The target is a cyclic nucleotide-binding domain-containing protein from cyanobacteria (Cyanophyceae).

Target sequence: MNINTSLELNTIAALAGKRDHLCVNQGDVIFQHGELGDKLYAIVSGEVQLNWGDHGVEIIGAGSSFGVGALVDPEHRRFGTAVALCNSELLEMNREEFLFAMQELPMFSLEMMDDLEQRLQRLKEQIAHR

Starting binder, a helical miniprotein of 83 residues: MSEDDEEDEELLKRMKKFMRELFEMYEKGEFDDIDEAIIKLLYFMVLTEEFIIRFGDKDKELIEEAFDTLDKIRDVIKEELES

The predicted pose of the binder on its target:
């Protein structure tokens, strides 16, 4: 594991306890736009692509999380389609674990916001170079 | 105007409306329910993600406003959590 400083990932791993990693193969669809969702995912290794059809993609690597949209959306629907770009290992965090972490582990919330803001900044830079 | 243009305009309206709601929370200072504020901010960040992907070339000014709003709200939430 080459991502030793991701406190978000460490928190998710701690709450997962002894649960096995979710292993996905290159090309596997993790979730599709519009589906009901009750989990977010943290990337232990590999890469995931978030896809909005013809509009574009975001590529997310190890140490980051994705899929929180369904947990915070009022209707709990997936905002995009997530596909593994290569063989990847993921940790799952369900809604109950997410709410517990927010309420009892304030640093988790800050780390998640920091991760997502860095992702947004990278996307903004990608658009600036198109 | 196509149906894609109409969907784009609706997303734009929702983004601006939610941005104003977040800014009003910022103007009040401390939040009544910090967990609710965090959930709303995360939702706004996911809307911003979608907006950048779908409209990044079309409305760069709104993207900058979104980041300014994110920074302000995040700073208030961070201070509240660290107090």

The site is a largely nonpolar surface formed by the target's Val72, Phe98, Met113, Leu116, Leu120 and Leu123, bordered by Trp52, Phe79 and charged residues such as Glu58, Glu117 and Arg119. The binder lays its second helix across it, with the third alongside.

All structures and outcomes here come from computation, not from measurement. Each mutant makes its swaps in the incumbent, the best binder so far, and is compared with it.

## Mutant 1

Ile53Lys with Asp57Asn ranks about the same as the start, which stays the incumbent. Lys53 still lies against target Trp52 and Leu123, adding a salt bridge to Glu58 and a backbone hydrogen bond to His55. In the binder's loop, Asn57 settles against target Ile127. The new polar contacts bring no net gain.

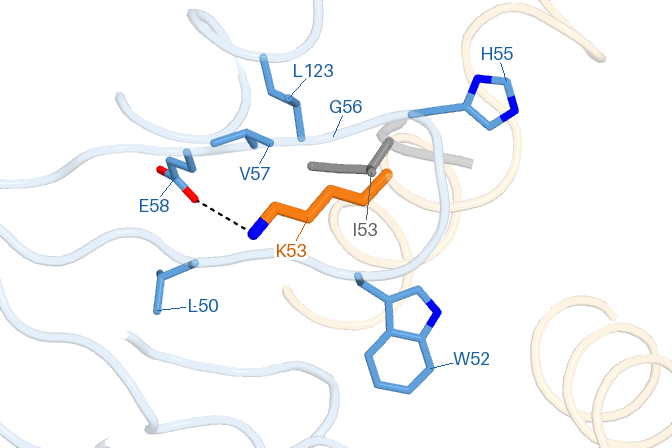
Ile53Lys, with the old side chain gray, the new one orange, and target residues including Trp52, His55 and Glu58 blue. These views use one predicted model apiece and draw its polar contacts as dashes; the description keeps to bonds found in a majority of the models.

## Mutant 2

Arg54Tyr with Glu82Lys leaves predicted binding essentially unchanged. The tyrosine keeps contact with target His55 and also reaches Trp52, while binder position 82 loses a marginal contact with target Leu110. Neither swap is kept.

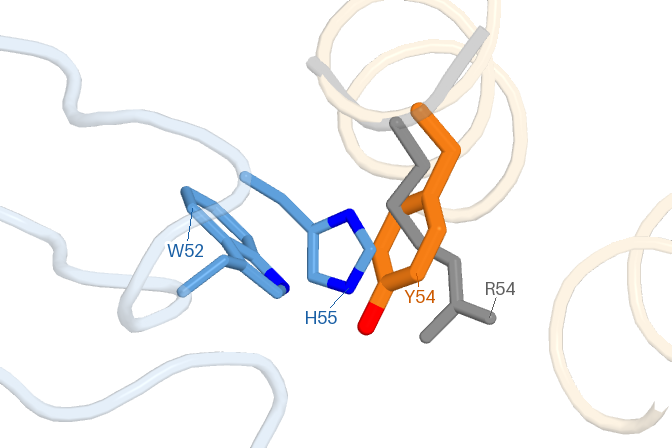
Arg54Tyr beside target Trp52 and His55.

## Mutant 3

Ile52Thr and Ile63Val together rank level with the incumbent and are set aside. Thr52 retains target Leu123 and trades Ile127 for Lys124, which the binder's Val63 also still touches. Smaller side chains appear tolerable at this edge.

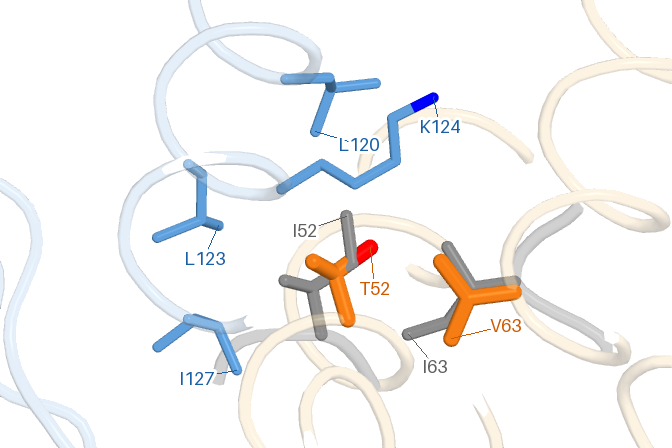
Ile52Thr and Ile63Val near target Leu123, Lys124 and Ile127.

## Mutant 4

With Glu49Asn and Phe67Trp, the binder is predicted to bind far more weakly. Asn49 hydrogen-bonds to target Glu58 but gives up the Arg119 salt bridge and the Trp52 contact. Trp67 shifts from target Lys124 toward Glu117. An uncharged polar group among leucines may be costly, as may the larger ring; both swaps are dropped.

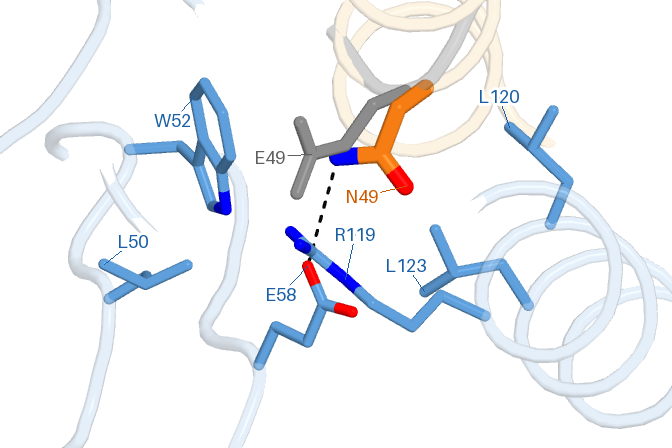
Glu49Asn among target Trp52, Glu58 and Arg119.

## Mutant 5

Met45Ala with Glu49Ile ranks worse and is discarded. Met45 spans target Met113, Leu116, Glu117 and Leu120, whereas alanine reaches only Leu116. Ile49 loses the salt bridge to target Arg119 but sits against Trp52, Leu120 and Leu123. Lost packing at position 45 is a plausible cause, though the pair does not isolate it.

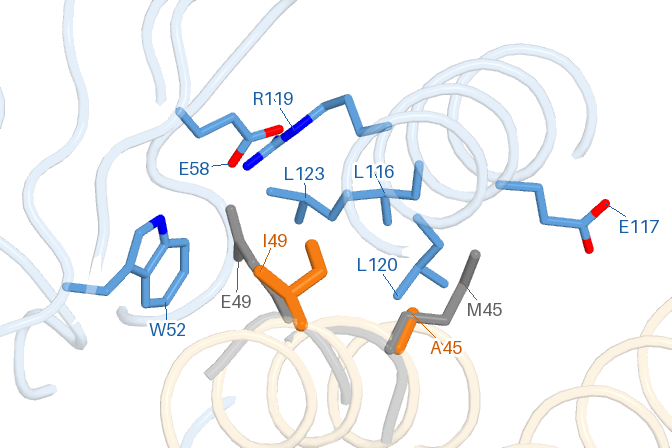
Met45Ala and Glu49Ile with target Trp52, Leu116, Arg119 and Leu120.

## Mutant 6

Val46Glu with Leu70Met is predicted to improve binding, and this mutant becomes the incumbent. Where valine rests against target Gly69 and Phe79, Glu46 hydrogen-bonds to the backbone of target Gly67 and Val68. Backbone amides can be good partners for a carboxylate, which may explain why a charge fits here.

On helix 3, Met70 firms up a marginal contact with target Leu120, and helix 1 gains contacts with target His33 and Phe79. Either swap could contribute.

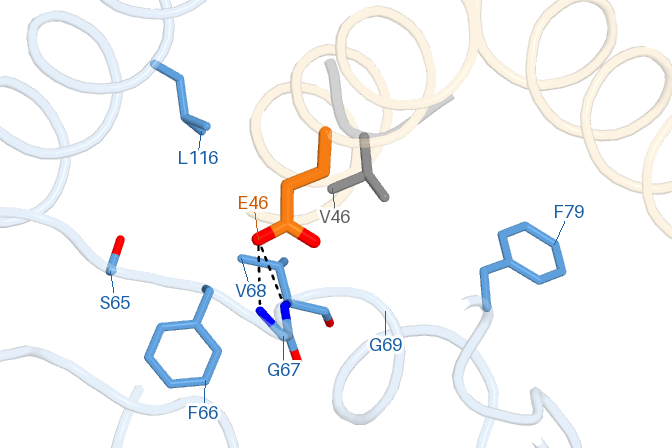
Val46Glu beside target Gly67, Val68, Gly69 and Phe79.

## Mutant 7

Glu49Ile with Ile53Gly is expected to enhance affinity, and both swaps join the incumbent. Ile49 gives up the salt bridge to target Arg119, but removes a like charge beside Glu58 and nestles among Trp52, Leu120 and Leu123. Gly53 replaces side-chain packing with backbone-to-backbone hydrogen bonds to target Asp54, His55 and Gly56, perhaps because glycine allows a closer approach.

Ile49 also appears in mutant 5, so its partner swap or the surrounding sequence evidently matters.

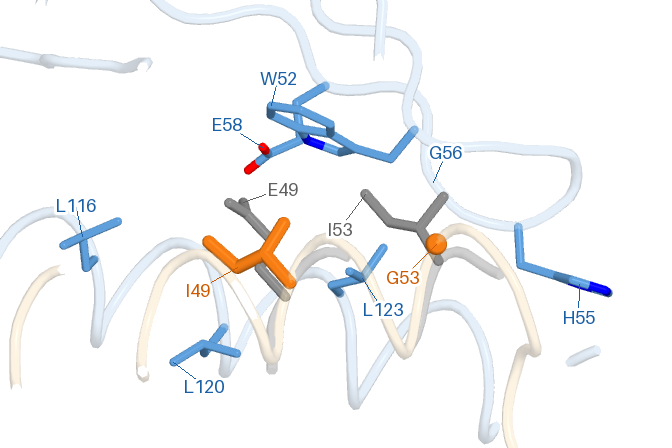
Glu49Ile and Ile53Gly with target Trp52, His55, Gly56 and Leu123.

## Mutant 8

Tyr43Thr with Met45Trp is predicted to impair binding and is not kept. Tyr43 covers target Val68, Gly69, Val72 and His76; threonine keeps only Val72. Trp45 has the same neighbours as methionine. Losing the tyrosine ring is the more visible cost, but crowding by tryptophan cannot be excluded.

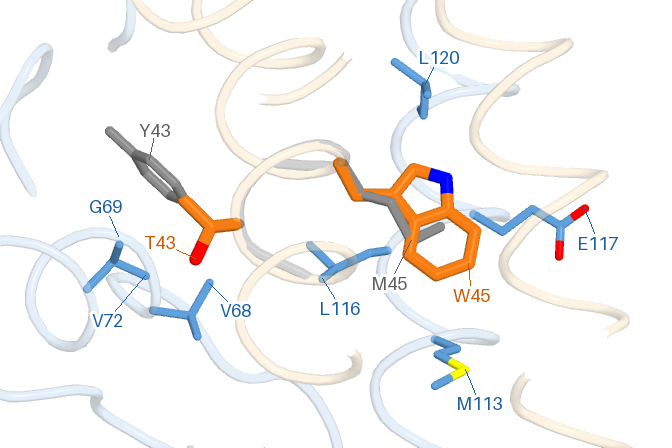
Tyr43Thr and Met45Trp against target Val68, Val72, Met113 and Leu116.

## Mutant 9

Ile38Val with Glu50Trp ranks about the same, so the incumbent stands. Val38 keeps target Met113 but loses Met102, and Trp50 keeps target Phe79 but loses Trp52. New contacts from the binder's Tyr43 and Glu46 to target Phe79 may compensate.

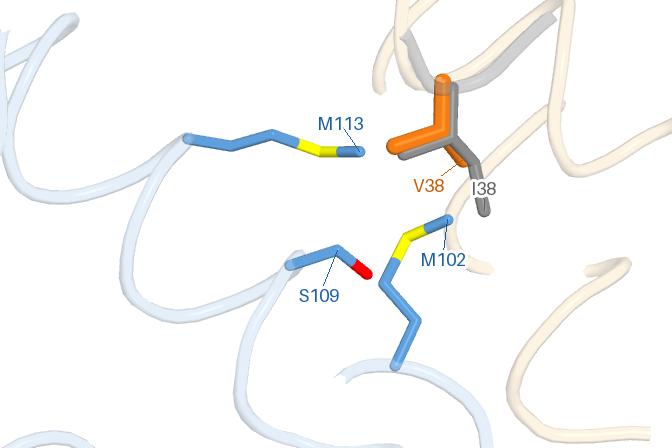
Ile38Val near target Met102, Ser109 and Met113.

## Mutant 10

Asp57Glu and Arg74Met have no clear effect on expected affinity and are left behind. Binder position 57 stays against target Ile127. Met74 exchanges a salt bridge with target Glu117 for nonpolar contact with Met113, apparently an even trade.

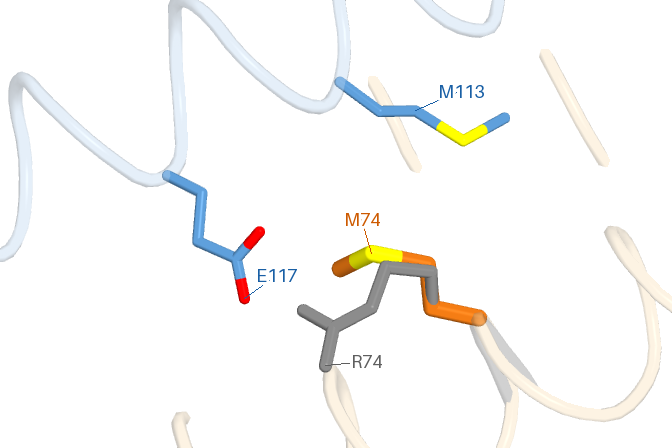
Arg74Met beside target Met113 and Glu117.

## Mutant 11

Ile39Met with Glu50Trp is predicted to bind about as tightly as the incumbent, which stays. Met39 keeps target Phe98 while moving from Leu99 and Met102 toward Leu71, Val72 and Arg95. Trp50 again touches only target Phe79. The patch around binder position 39 seems to accept more than one nonpolar shape.

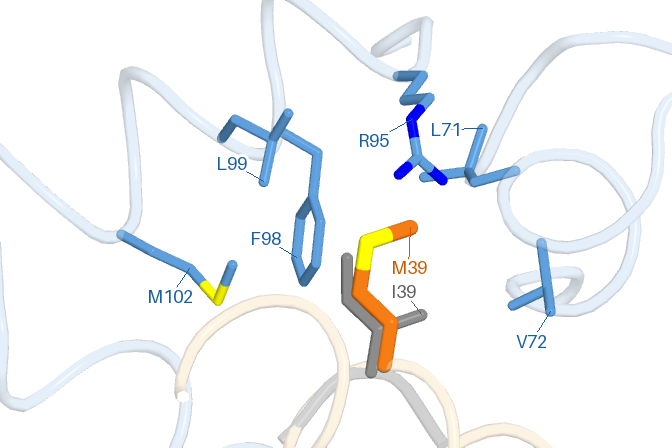
Ile39Met among target Val72, Arg95, Phe98 and Met102.

## Mutant 12

Glu50Val with Phe67Trp makes little difference to the ranking and is not adopted. Val50 preserves contact with target Trp52 and Phe79, and Trp67 adds target Gln121 to Leu120 and Lys124. Tolerance of Trp67 points toward Asn49 as the liability in mutant 4, although the background differs.

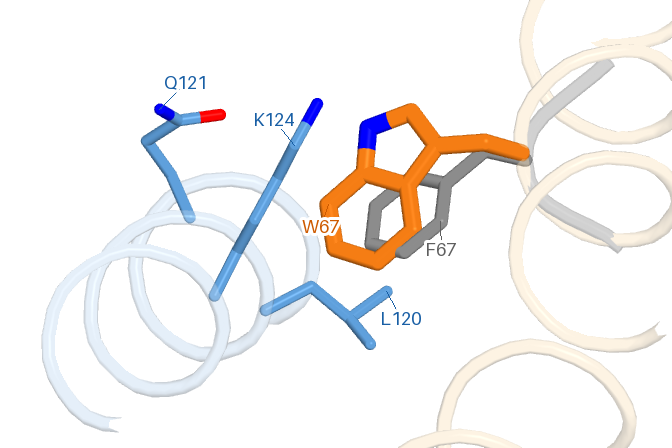
Phe67Trp against target Leu120, Gln121 and Lys124.

## Mutant 13

Ile38Ser with Ile49Trp is expected to reduce affinity and is rejected. Serine only grazes target Met102 and Met113. Trp49 hydrogen-bonds to target Glu58 and reaches Leu116 but loses Leu123, while the binder's Glu7 and Leu11 lose target His33 and Phe79, respectively. Thinner packing at 38, excess bulk at 49, or both may be responsible.

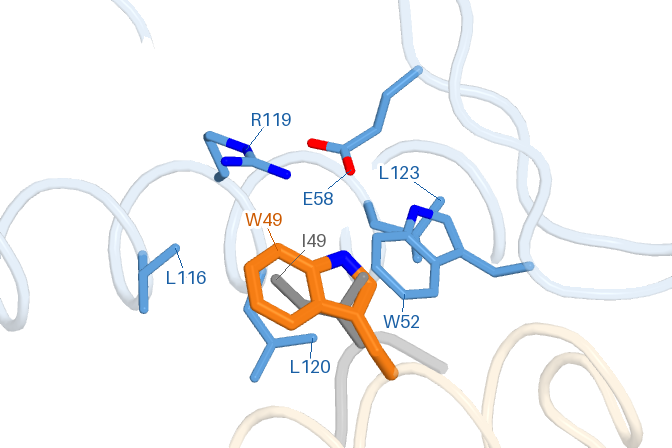
Ile49Trp among target Trp52, Glu58, Leu116 and Arg119.

## Mutant 14

Arg14Asn with Arg74Gly leaves predicted binding much as it is, and the incumbent holds. The arginines' salt bridges to target Asp73 and Glu117 disappear, though the binder's Lys78 takes over the latter. Neither arginine seems essential.

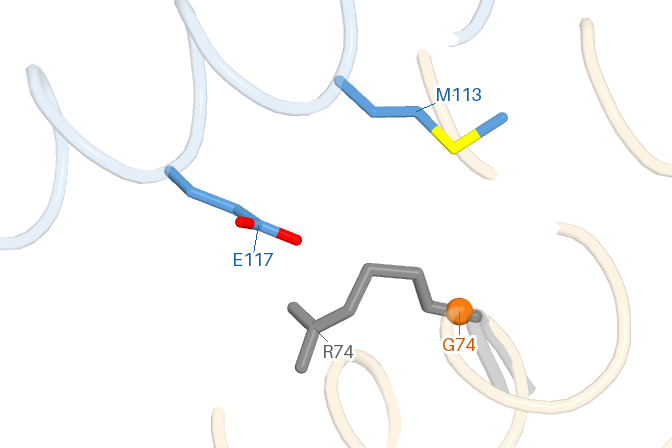
Arg74Gly near target Met113 and Glu117.

## Mutant 15

Leu42Gly with Leu81Glu ranks far worse and is dropped. Leu42 sits among target Phe98, Met112, Met113 and Leu116, a surface that glycine scarcely reaches. Glu81 keeps the contact with target Leu110. Position 42 is therefore the likelier cause, since glycine both empties a hydrophobic pocket and tends to destabilize the middle of a helix.

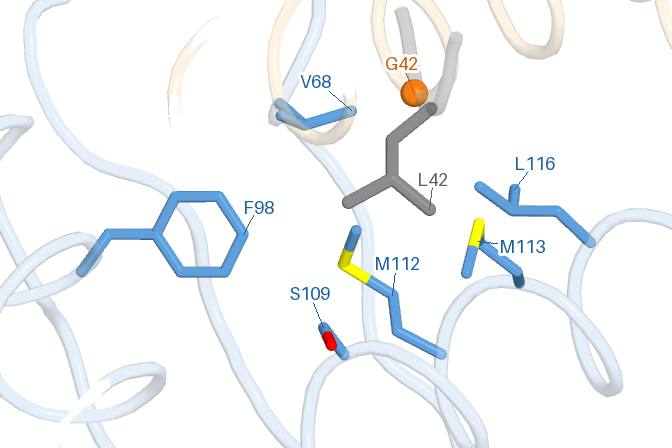
Leu42Gly facing target Phe98, Met112, Met113 and Leu116.

## Mutant 16

Asp35Trp with Arg74Lys ranks alongside the incumbent without replacing it. Trp35 keeps target Met102 and trades Leu99 for Gln103 and Pro106, while Lys74 preserves the salt bridge to target Glu117. Extra bulk at this end of helix 2 offers no evident benefit.

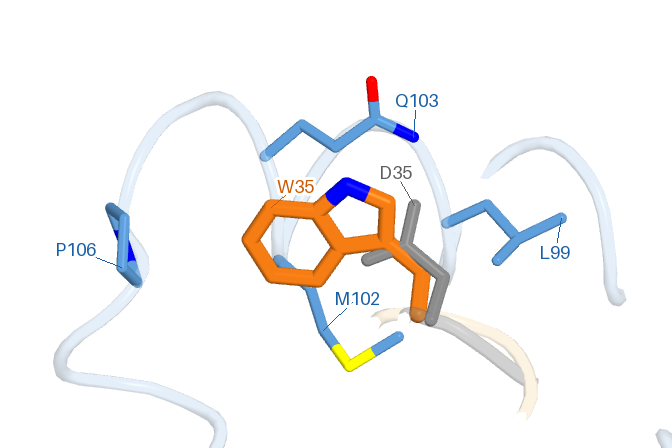
Asp35Trp near target Leu99, Met102, Gln103 and Pro106.

## Mutant 17

With Glu36Gln and Ile49Met, expected affinity is about unchanged, and neither swap is retained. Gln36 loses the salt bridge to target Arg95. Met49 keeps isoleucine's neighbours and adds target Leu116, suggesting that a flexible nonpolar chain also fits this pocket.

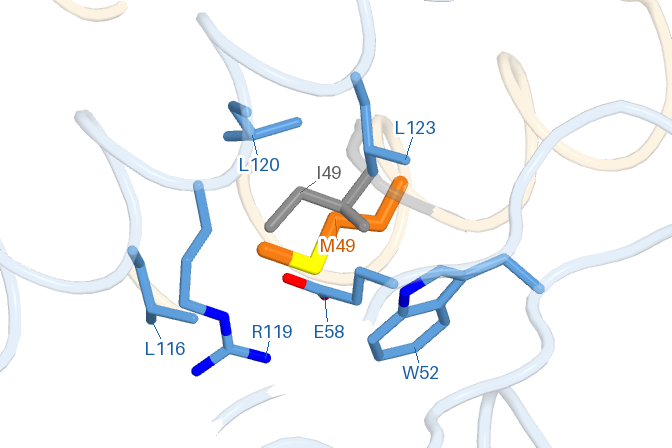
Ile49Met among target Trp52, Leu116, Leu120 and Leu123.

## Mutant 18

Glu50Ile with Ile52Leu ranks about the same, leaving the incumbent in place. Ile50 still meets target Trp52 and Phe79, and Leu52 still meets target Leu123 and Ile127. The charge at binder position 50 again looks dispensable.

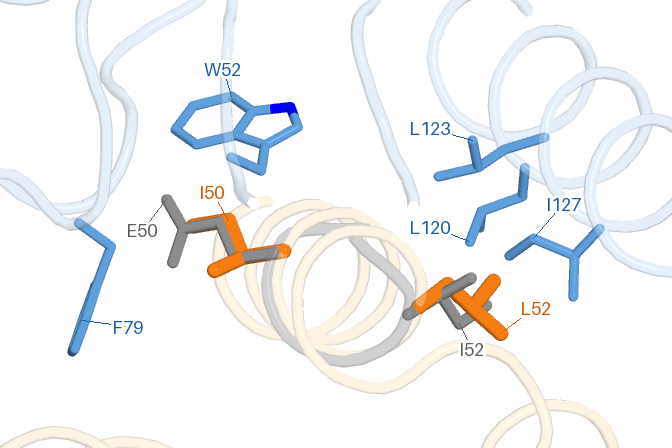
Glu50Ile and Ile52Leu with target Trp52, Phe79, Leu123 and Ile127.

## The best design and what the target favors

Mutant 7 is the best overall. It carries Val46Glu, Glu49Ile, Ile53Gly and Leu70Met, ranks far better than the start, and has a confidently predicted interface.

Final sequence: MSEDDEEDEELLKRMKKFMRELFEMYEKGEFDDIDEAIIKLLYFMELTIEFIGRFGDKDKELIEEAFDTMDKIRDVIKEELES

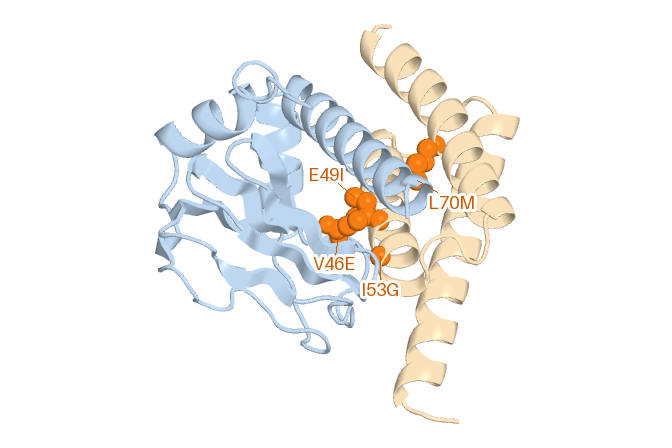
The final complex, with the target pale blue, the binder pale orange and the side chains that differ from the start as orange spheres.

The predictions favor a binder whose second helix presents a substantial hydrophobic face: Leu42 toward target Phe98 and Met112, Tyr43 over target Val68 and Val72, and Met45 along target Met113 to Leu120. They also favor glutamate at binder position 46 against the backbone of target Gly67 to Gly69, introduced with methionine at 70, and isoleucine or methionine at 49 combined with glycine at 53, whose backbone pairs with target Asp54 to Gly56. The swaps come in pairs, so each one's share remains an inference.

Binder positions 35, 39, 50, 52 and 57 tolerate the alternatives tried, and the salt bridges from 14, 36 and 74 appear optional. The predictions argue most strongly against glycine at 42 and asparagine at 49. They also caution against serine at 38, threonine at 43, alanine at 45, and tryptophan at either 45 or 49.